# Minibinder edits against a Burkholderiaceae sensor histidine kinase

The target was a sensor histidine kinase from Burkholderiaceae, possibly a single domain of it.

Target sequence: MDDLGLEAALEWMTQGFQHRYGVPARCEISGEKLRLNDLAAISLYRVVQEALTNVARHAQANEVFVSLSTNHRYCYLRISDDGVGFPYESTSRPDAFGLVGMRERILQLGGVLSVESSPGNGVTVSAQVPLASIASEV

Starting binder: DLRRRLRKFFKSEDDLNFVLFLIFRFASKLRKNPSPETRRKIRREFERLVKEYKFDPRIAKFFFKNFLNQ

Structure prediction before any mutation:
Amino acid sequence: MDDLGLEAALEWMTQGFQHRYGVPARCEISGEKLRLNDLAAISLYRVVQEALTNVARHAQANEVFVSLSTNHRYCYLRISDDGVGFPYESTSRPDAFGLVGMRERILQLGGVLSVESSPGNGVTVSAQVPLASIASEV
Amino acid sequence: DLRRRLRKFFKSEDDLNFVLFLIFRFASKLRKNPSPETRRKIRREFERLVKEYKFDPRIAKFFFKNFLNQ
């Protein structure tokens, strides 16, 4: 069983990001090993990809951090940068930075996506997804 | 090498990387359970994703020829 599908993909995404943009990128994966269904694997991949694109386009960051962790009930995905940030107020620009699309992808998994940012404090995108919704059936 | 062979179908590195992720994921699933039913499910899902993301249809043909005909 290829239990490293998303995990390996996140590692190579952060490595590719660092090589392409020259911004240090770290990936940390912890907790119980995940077996994801296709919808979950694709949705989480696209959220990370969009978040990294936002860093490249907007953040002027010195570092980006991607983490994926699990416990017995939830999967937690986090993408954080130390860049310029923005004056975030709950979804006043629903199409900005791909936030609507990211929220929809996480909602389809039964999860919640949140964004934390203020000027000078970077951006943190966080997703919490119930394992019951994302575990592989086959 | 696989990246080089597929690059011509994509304008965006992000799209190329996403398709590579899909190919490796589905090829791994077939290796773990190489049944005709698994092949049909993978074929349909890969075609659906190619259409959904508006990728070049030749990407699906490439995947079937190189990964599903084993």
């Amino acid at each position: 069983m290829d239990d490293l599908g998303l995990e390996a993909a996140l590692e190579w995404m952060t490595q590719g990001f660092q090589h392409r943009y020259g911004v240090p990128a770290r990936c940390e994966i912890s907790g119980e090993k995940l077996r994801l269904n296709d919808l979950a694997a694709i949705s989480l991949y696209r959220v990370v990809q969009e978040a990294l694109t936002n860093v490249a386009r907007h953040a002027q960051a010195n570092e980006v951090f991607v983490s994926l962790s699990t416990n017995h009930r939830y999967c937690y995905l986090r993408i954080s940068d130390d860049g310029v940030g923005f004056p975030y107020e709950s979804t006043s620009r629903p199409d900005a930075f791909g936030l609507v699309g990211m929220r929809e992808r996480i909602l389809q998994l039964g999860g919640v996506l949140s964004v934390e940012s203020s000027p000078g404090n970077g951006v943190t995108v966080s997703a919490q997804v119930p394992l019951a919704s994302i575990a592989s059936e086959v | 090498d696989l990246r080089r062979r597929l690059r011509k179908f994509f304008k965006s590195e992000d799209d190329l990387n996403f398709v590579l992720f899909l190919i490796f994921r589905f090829a791994s699933k077939l290796r773990k359970n190489p049944s005709p039913e698994t092949r049909r499910k993978i074929r349909r899902e890969f075609e659906r994703l190619v259409k959904e993301y508006k990728f070049d249809p030749r990407i699906a043909k490439f995947f079937f020829k190189n990964f599903l005909n084993q």

All structures and binding outcomes here were computed, and only experiments could confirm them.

## His18, Glu20, Ile22 and Tyr25

The first design put histidine in place of the binder's Phe18, glutamate in place of Leu20, isoleucine in place of Leu22 and tyrosine in place of Arg25. The calculation strongly disfavored it relative to the starting template and found no reliable pose. The original residues, all on the binder's second helix, had met the target's Trp12, Asp38, Ile42 and Tyr45, among others. No one edit could be blamed.

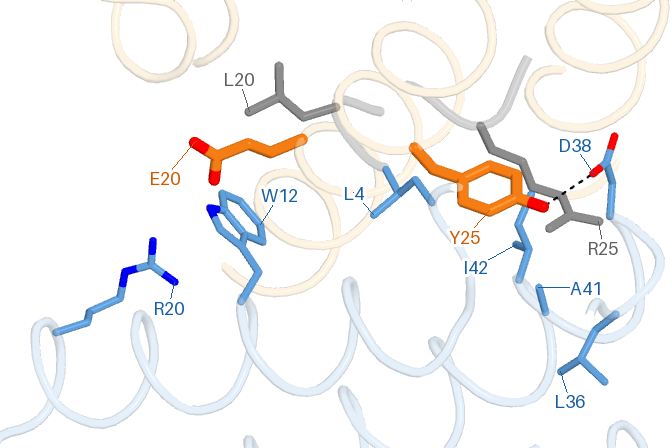
Tyr25 and Glu20 near the target's Trp12, Asp38 and Ala41, with old side chains gray, new ones orange and target residues blue. These views use one predicted model apiece and draw its polar contacts as dashes; a bond that most other predictions lack is treated as absent in the text.

## Tyr15, Ala18, Ile21 and Asn26

Tyrosine in place of Asp15, alanine in place of Phe18, isoleucine in place of Phe21 and asparagine in place of Phe26 were heavily disfavored. No dependable complex emerged. Phe18 and Phe21 had both covered the target's Ile42 and Tyr45, so smaller side chains probably left that hydrophobic patch underfilled.

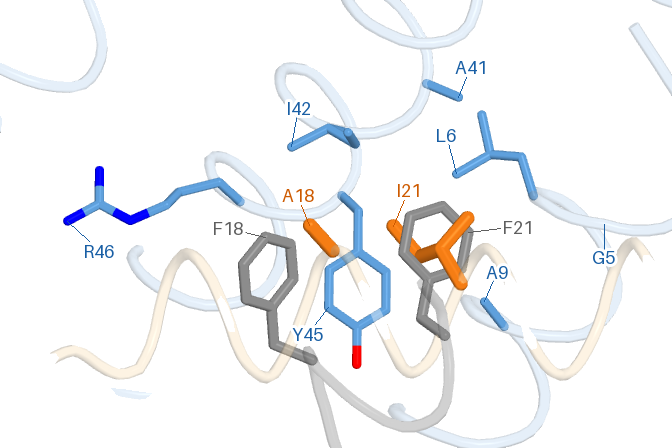
Ile21 and Ala18 beside the target's Ala41, Ile42, Tyr45 and Arg46.

## Gly14, Asp17, Ile21 and Met22

This design had glycine in place of Asp14, aspartate in place of Asn17, isoleucine in place of Phe21 and methionine in place of Leu22. It too was strongly disfavored, and its placement was uncertain. Glycine removed the side chain that had reached the target's Arg20 and Thr53, and may also have loosened the helix.

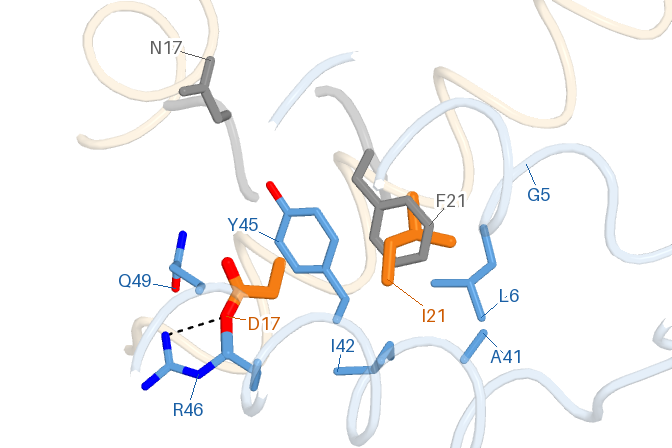
Ile21 and Asp17 with the target's Ile42, Tyr45 and Gln49.

## His24

Histidine in place of Phe24 was neither favored nor disfavored. The phenylalanine had no consistent partner, whereas histidine leaned against the target's Trp12. Meanwhile the binder's Lys32 approached the target's Arg35, a pairing of like charges that may have offset any gain.

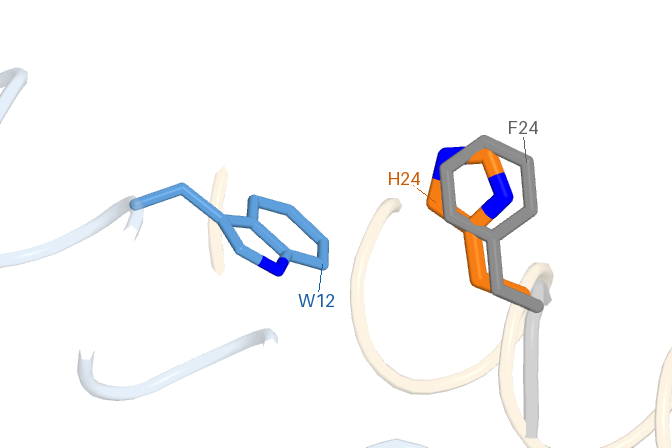
His24 next to the target's Trp12.

## Gln3, Tyr21, Ala22 and Met53

With glutamine in place of Arg3, tyrosine in place of Phe21, alanine in place of Leu22 and methionine in place of Tyr53, the calculation showed no preference, and the template stayed. Tyr21 kept the ring's contacts and added a hydrogen bond to the backbone of the target's Leu6. Ala22 still reached the target's Ile42, while Met53 gave up a hydrogen bond to the target's Arg105 but stayed against it. Keeping a ring at position 21 plausibly preserved the fit.

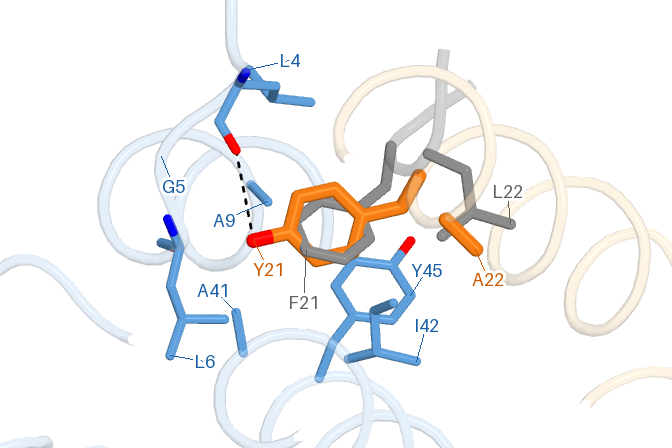
Tyr21 and Ala22 among the target's Leu6, Ala9, Ile42 and Tyr45.

## Asn14

Asparagine in place of Asp14 was favored by the calculation, and this design became the template. The amide kept hydrogen bonds with the target's Gln49 and Thr53 but lost the salt bridge to its Arg20. The binder's neighboring Asp15 now formed one with the target's Arg46. A neutral polar group may have suited this spot because it could hydrogen-bond without the cost of partly burying a charge.

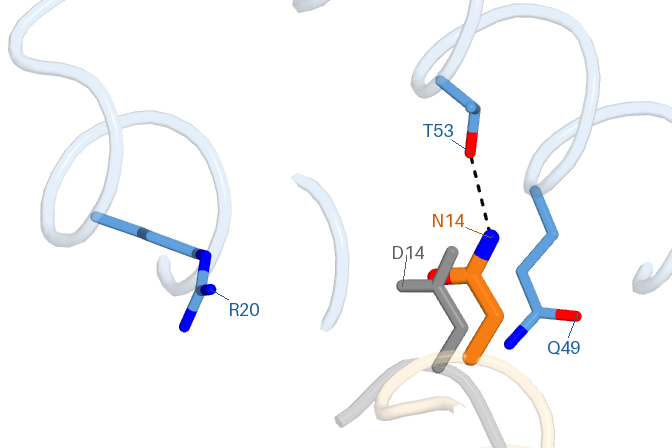
Asn14 with the target's Arg20, Gln49 and Thr53.

## Leu17, Leu18, Phe20 and Met24

The calculation strongly disfavored leucine in place of both Asn17 and Phe18, with phenylalanine in place of Leu20 and methionine in place of Phe24. Leu18 kept the same neighbors, but position 17 lost its hydrogen bond with the target's Tyr45, and position 20 left the target's Trp12. The binder's Phe21 also slipped off the target's Ile42, suggesting a poorer fit overall.

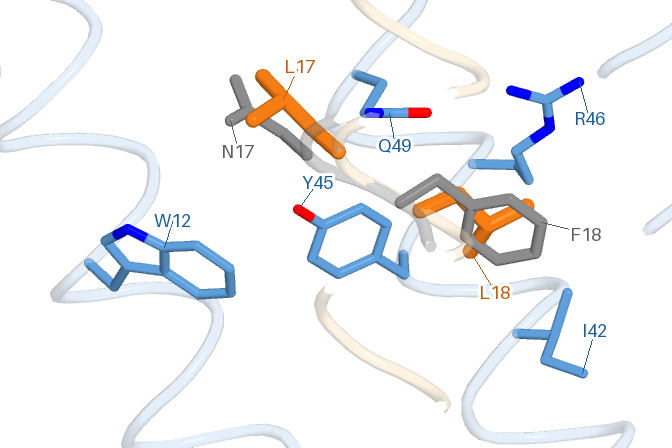
Leu18 and Leu17 facing the target's Ile42, Tyr45, Arg46 and Gln49.

## Pro18

Proline in place of Phe18 was sharply disfavored on its own. It still touched the target's Ile42, Tyr45 and Arg46, but the binder's Asn17 lost its bond with Tyr45, and its Leu49 moved off Ile42. Proline lacks both a broad aromatic face and a backbone hydrogen-bond donor, so lost packing and helix strain could each have contributed.

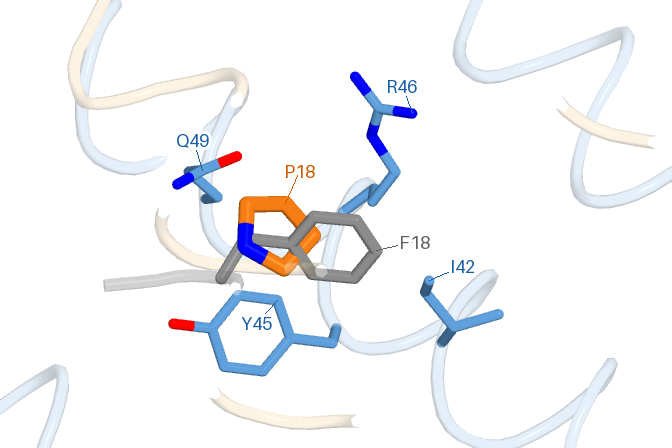
Pro18 against the target's Ile42, Tyr45, Arg46 and Gln49.

## Tyr18, Leu21, Phe25 and Val49

Next came tyrosine in place of Phe18, leucine in place of Phe21, phenylalanine in place of Arg25 and valine in place of Leu49. The design was strongly disfavored and had no trustworthy pose. The edits altered several binder residues around the target's Ile42 and removed the arginine that had paired with its Asp38.

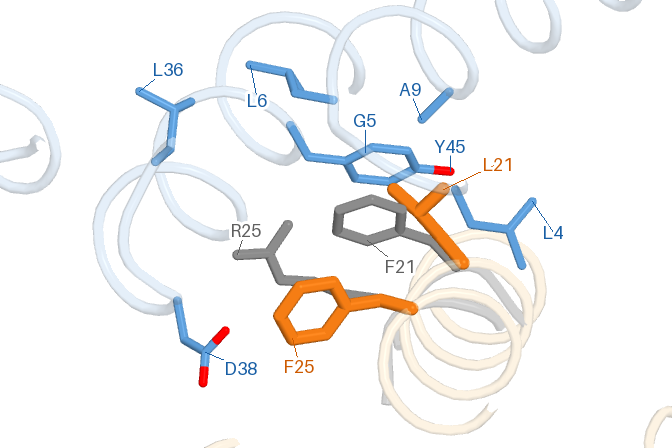
Phe25 and Leu21, laid onto the earlier design's pose, near the target's Ala9, Leu36, Asp38 and Tyr45.

## Met3, Asp14, Met21 and Asp28

Methionine in place of both Arg3 and Phe21, with aspartate in place of both Asn14 and Ser28, was disfavored by a wide margin. Asp28 gained a salt bridge to the target's Arg35, but Asp14 did not hold the target's Gln49 and Thr53, and the binder's Asp15 lost its salt bridge. Met21 reached much of the old patch, though a flexible chain may have filled it less well than a ring.

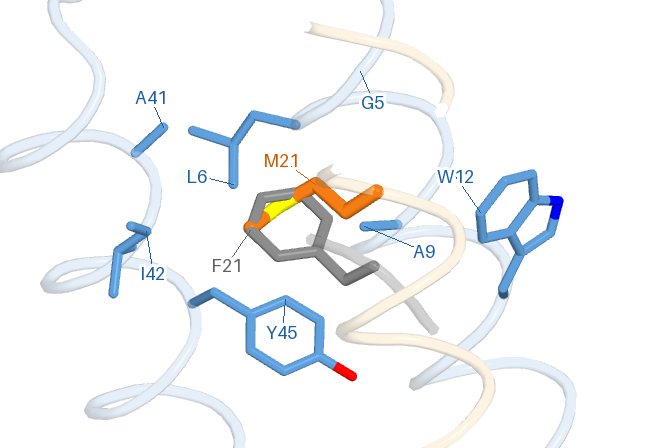
Met21 amid the target's Gly5, Leu6, Ala9, Ile42 and Tyr45.

## His14, Gln15, Ile18 and Ser26

This design placed histidine in place of Asn14, glutamine in place of Asp15, isoleucine in place of Phe18 and serine in place of Phe26. The calculation heavily disfavored it and could not settle on a pose. Both the charge and the ring that had met the target's Arg46 were gone, though their separate effects were unknown.

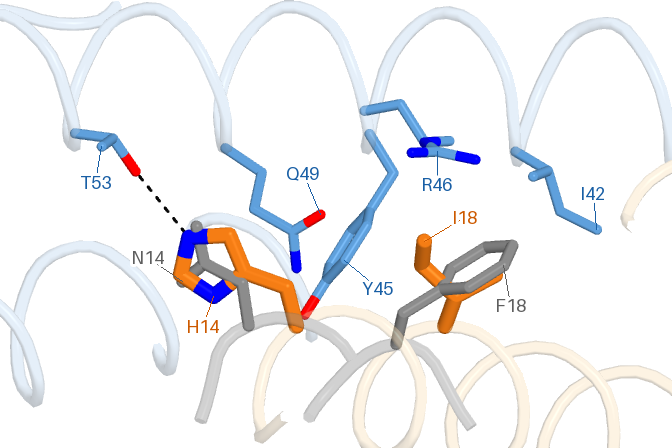
Ile18 and His14 near the target's Tyr45, Arg46, Gln49 and Thr53.

## Ala21

Alanine in place of Phe21 was strongly disfavored, and this edit alone left no credible pose. The ring had spanned the target's Gly5, Ala9, Ala41, Ile42 and Tyr45. A methyl group presumably could not fill that space, pointing to position 21 as an anchor.

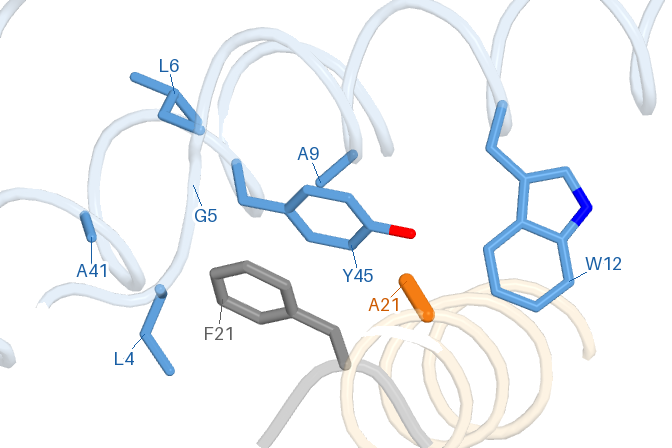
Ala21 with the target's Gly5, Ala9, Ala41 and Tyr45.

## Leu14

Leucine in place of Asn14 was disfavored. It retained the packing and the backbone-mediated hydrogen bond with the target's Gln49 but lost the bond to its Thr53. Leucine is close to asparagine in size, so the missing polar group was the likely cause.

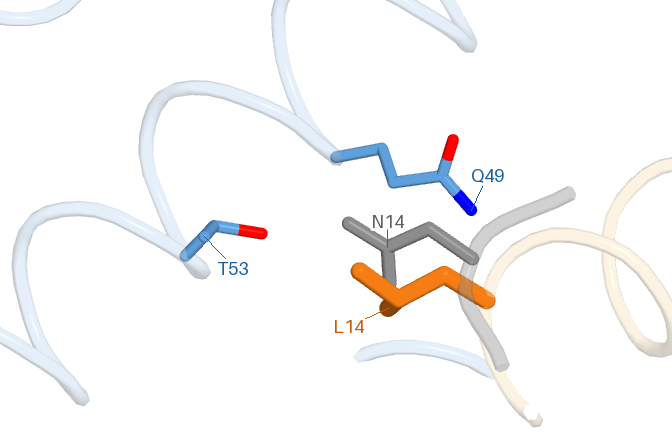
Leu14 beside the target's Gln49 and Thr53.

## Ile18, Met20, Tyr21 and Arg26

Isoleucine in place of Phe18, methionine in place of Leu20, tyrosine in place of Phe21 and arginine in place of Phe26 were together strongly disfavored. The binder's position was unresolved. Tyr21 had been tolerated earlier, so suspicion fell more on the other edits, especially the loss of Phe18's ring from the target's Ile42, Tyr45 and Arg46.

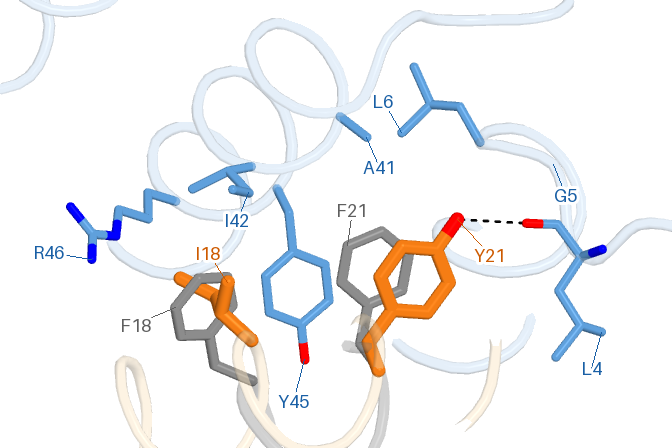
Tyr21 and Ile18 by the target's Leu6, Ile42, Tyr45 and Arg46.

## Tyr18, Ala24, Leu26 and Phe28

The calculation sharply disfavored tyrosine in place of Phe18, alanine in place of Phe24, leucine in place of Phe26 and phenylalanine in place of Ser28. Again no reliable complex formed. An added hydroxyl at position 18 might have fitted poorly, or Phe28 might have crowded the target's Leu4, which the serine had touched.

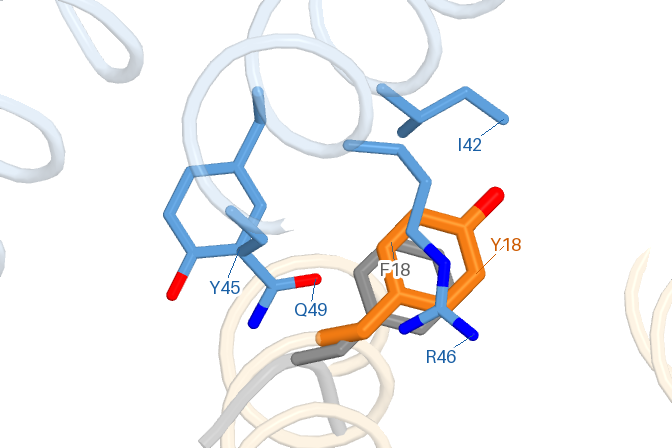
Tyr18 with the target's Ile42, Tyr45, Arg46 and Gln49.

## Tyr25, Gly28, Leu38 and Asn53

Tyrosine in place of Arg25, glycine in place of Ser28, leucine in place of Thr38 and asparagine in place of Tyr53 were favored, and all were carried forward. Tyr25 still lay against the target's Asp38 and Ala41, trading the salt bridge for a hydrogen bond to Asp38 and losing the bond to Leu36's backbone. Gly28 only grazed the target's Asp2 and Asp3. On the binder's third helix, Asn53 hydrogen-bonded to the target's Arg46 where tyrosine had bonded to Arg105, and Leu38 made no lasting contact. No single edit could be credited.

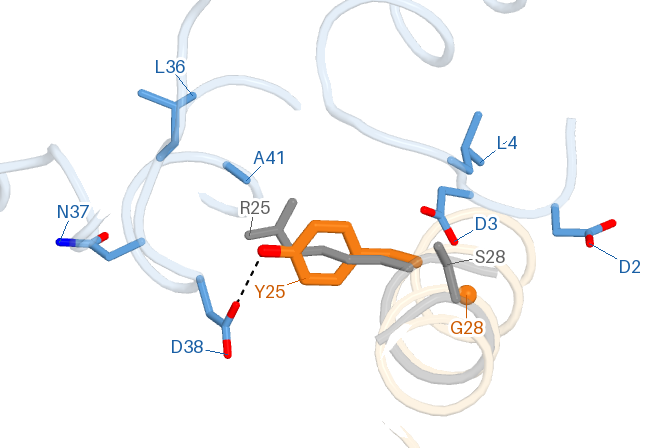
Tyr25 and Gly28 near the target's Asp2, Asp3, Asp38 and Ala41.

## What the predictions favor

The best design overall combined Asn14 with Tyr25, Gly28, Leu38 and Asn53. It was favored over the start and had a confidently modelled interface.

Final binder: DLRRRLRKFFKSENDLNFVLFLIFYFAGKLRKNPSPELRRKIRREFERLVKENKFDPRIAKFFFKNFLNQ

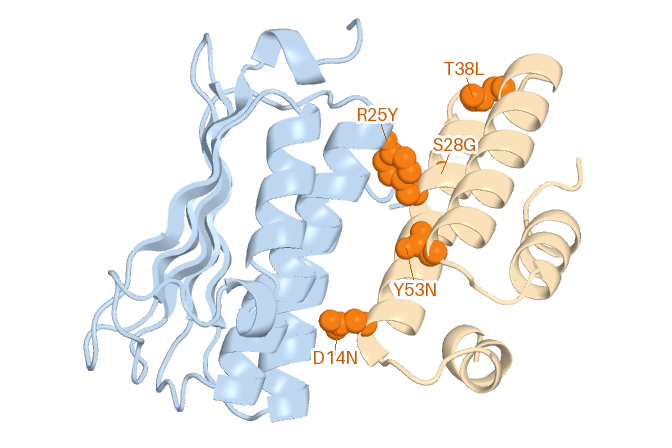
The whole final complex, with the target pale blue, the binder pale orange and side chains that differ from the start as orange spheres.

The predictions favored a binder helix presenting aromatic rings to the target's Ile42 and Tyr45: phenylalanine at position 18, and phenylalanine or possibly tyrosine at 21. Every design that altered Phe18 or removed the ring at 21 was strongly disfavored, although only Pro18 and Ala21 were tested alone.

Polar partners surrounded this core. The calculation preferred neutral, hydrogen-bonding asparagine at position 14, facing the target's Gln49 and Thr53. In the final model, the binder's Asn17 bonded with the target's Tyr45, its Asp15 and Asn53 with the target's Arg46, and its Tyr25 and Lys29 with the target's Asp38. The binder's Arg31 and Lys32 met the target's Asp2 and Asp3.

Binder positions 3, 22, 24 and 53 appeared more forgiving. The predictions argued against shrinking the central rings, putting proline at 18, or placing a hydrophobic side chain at 14.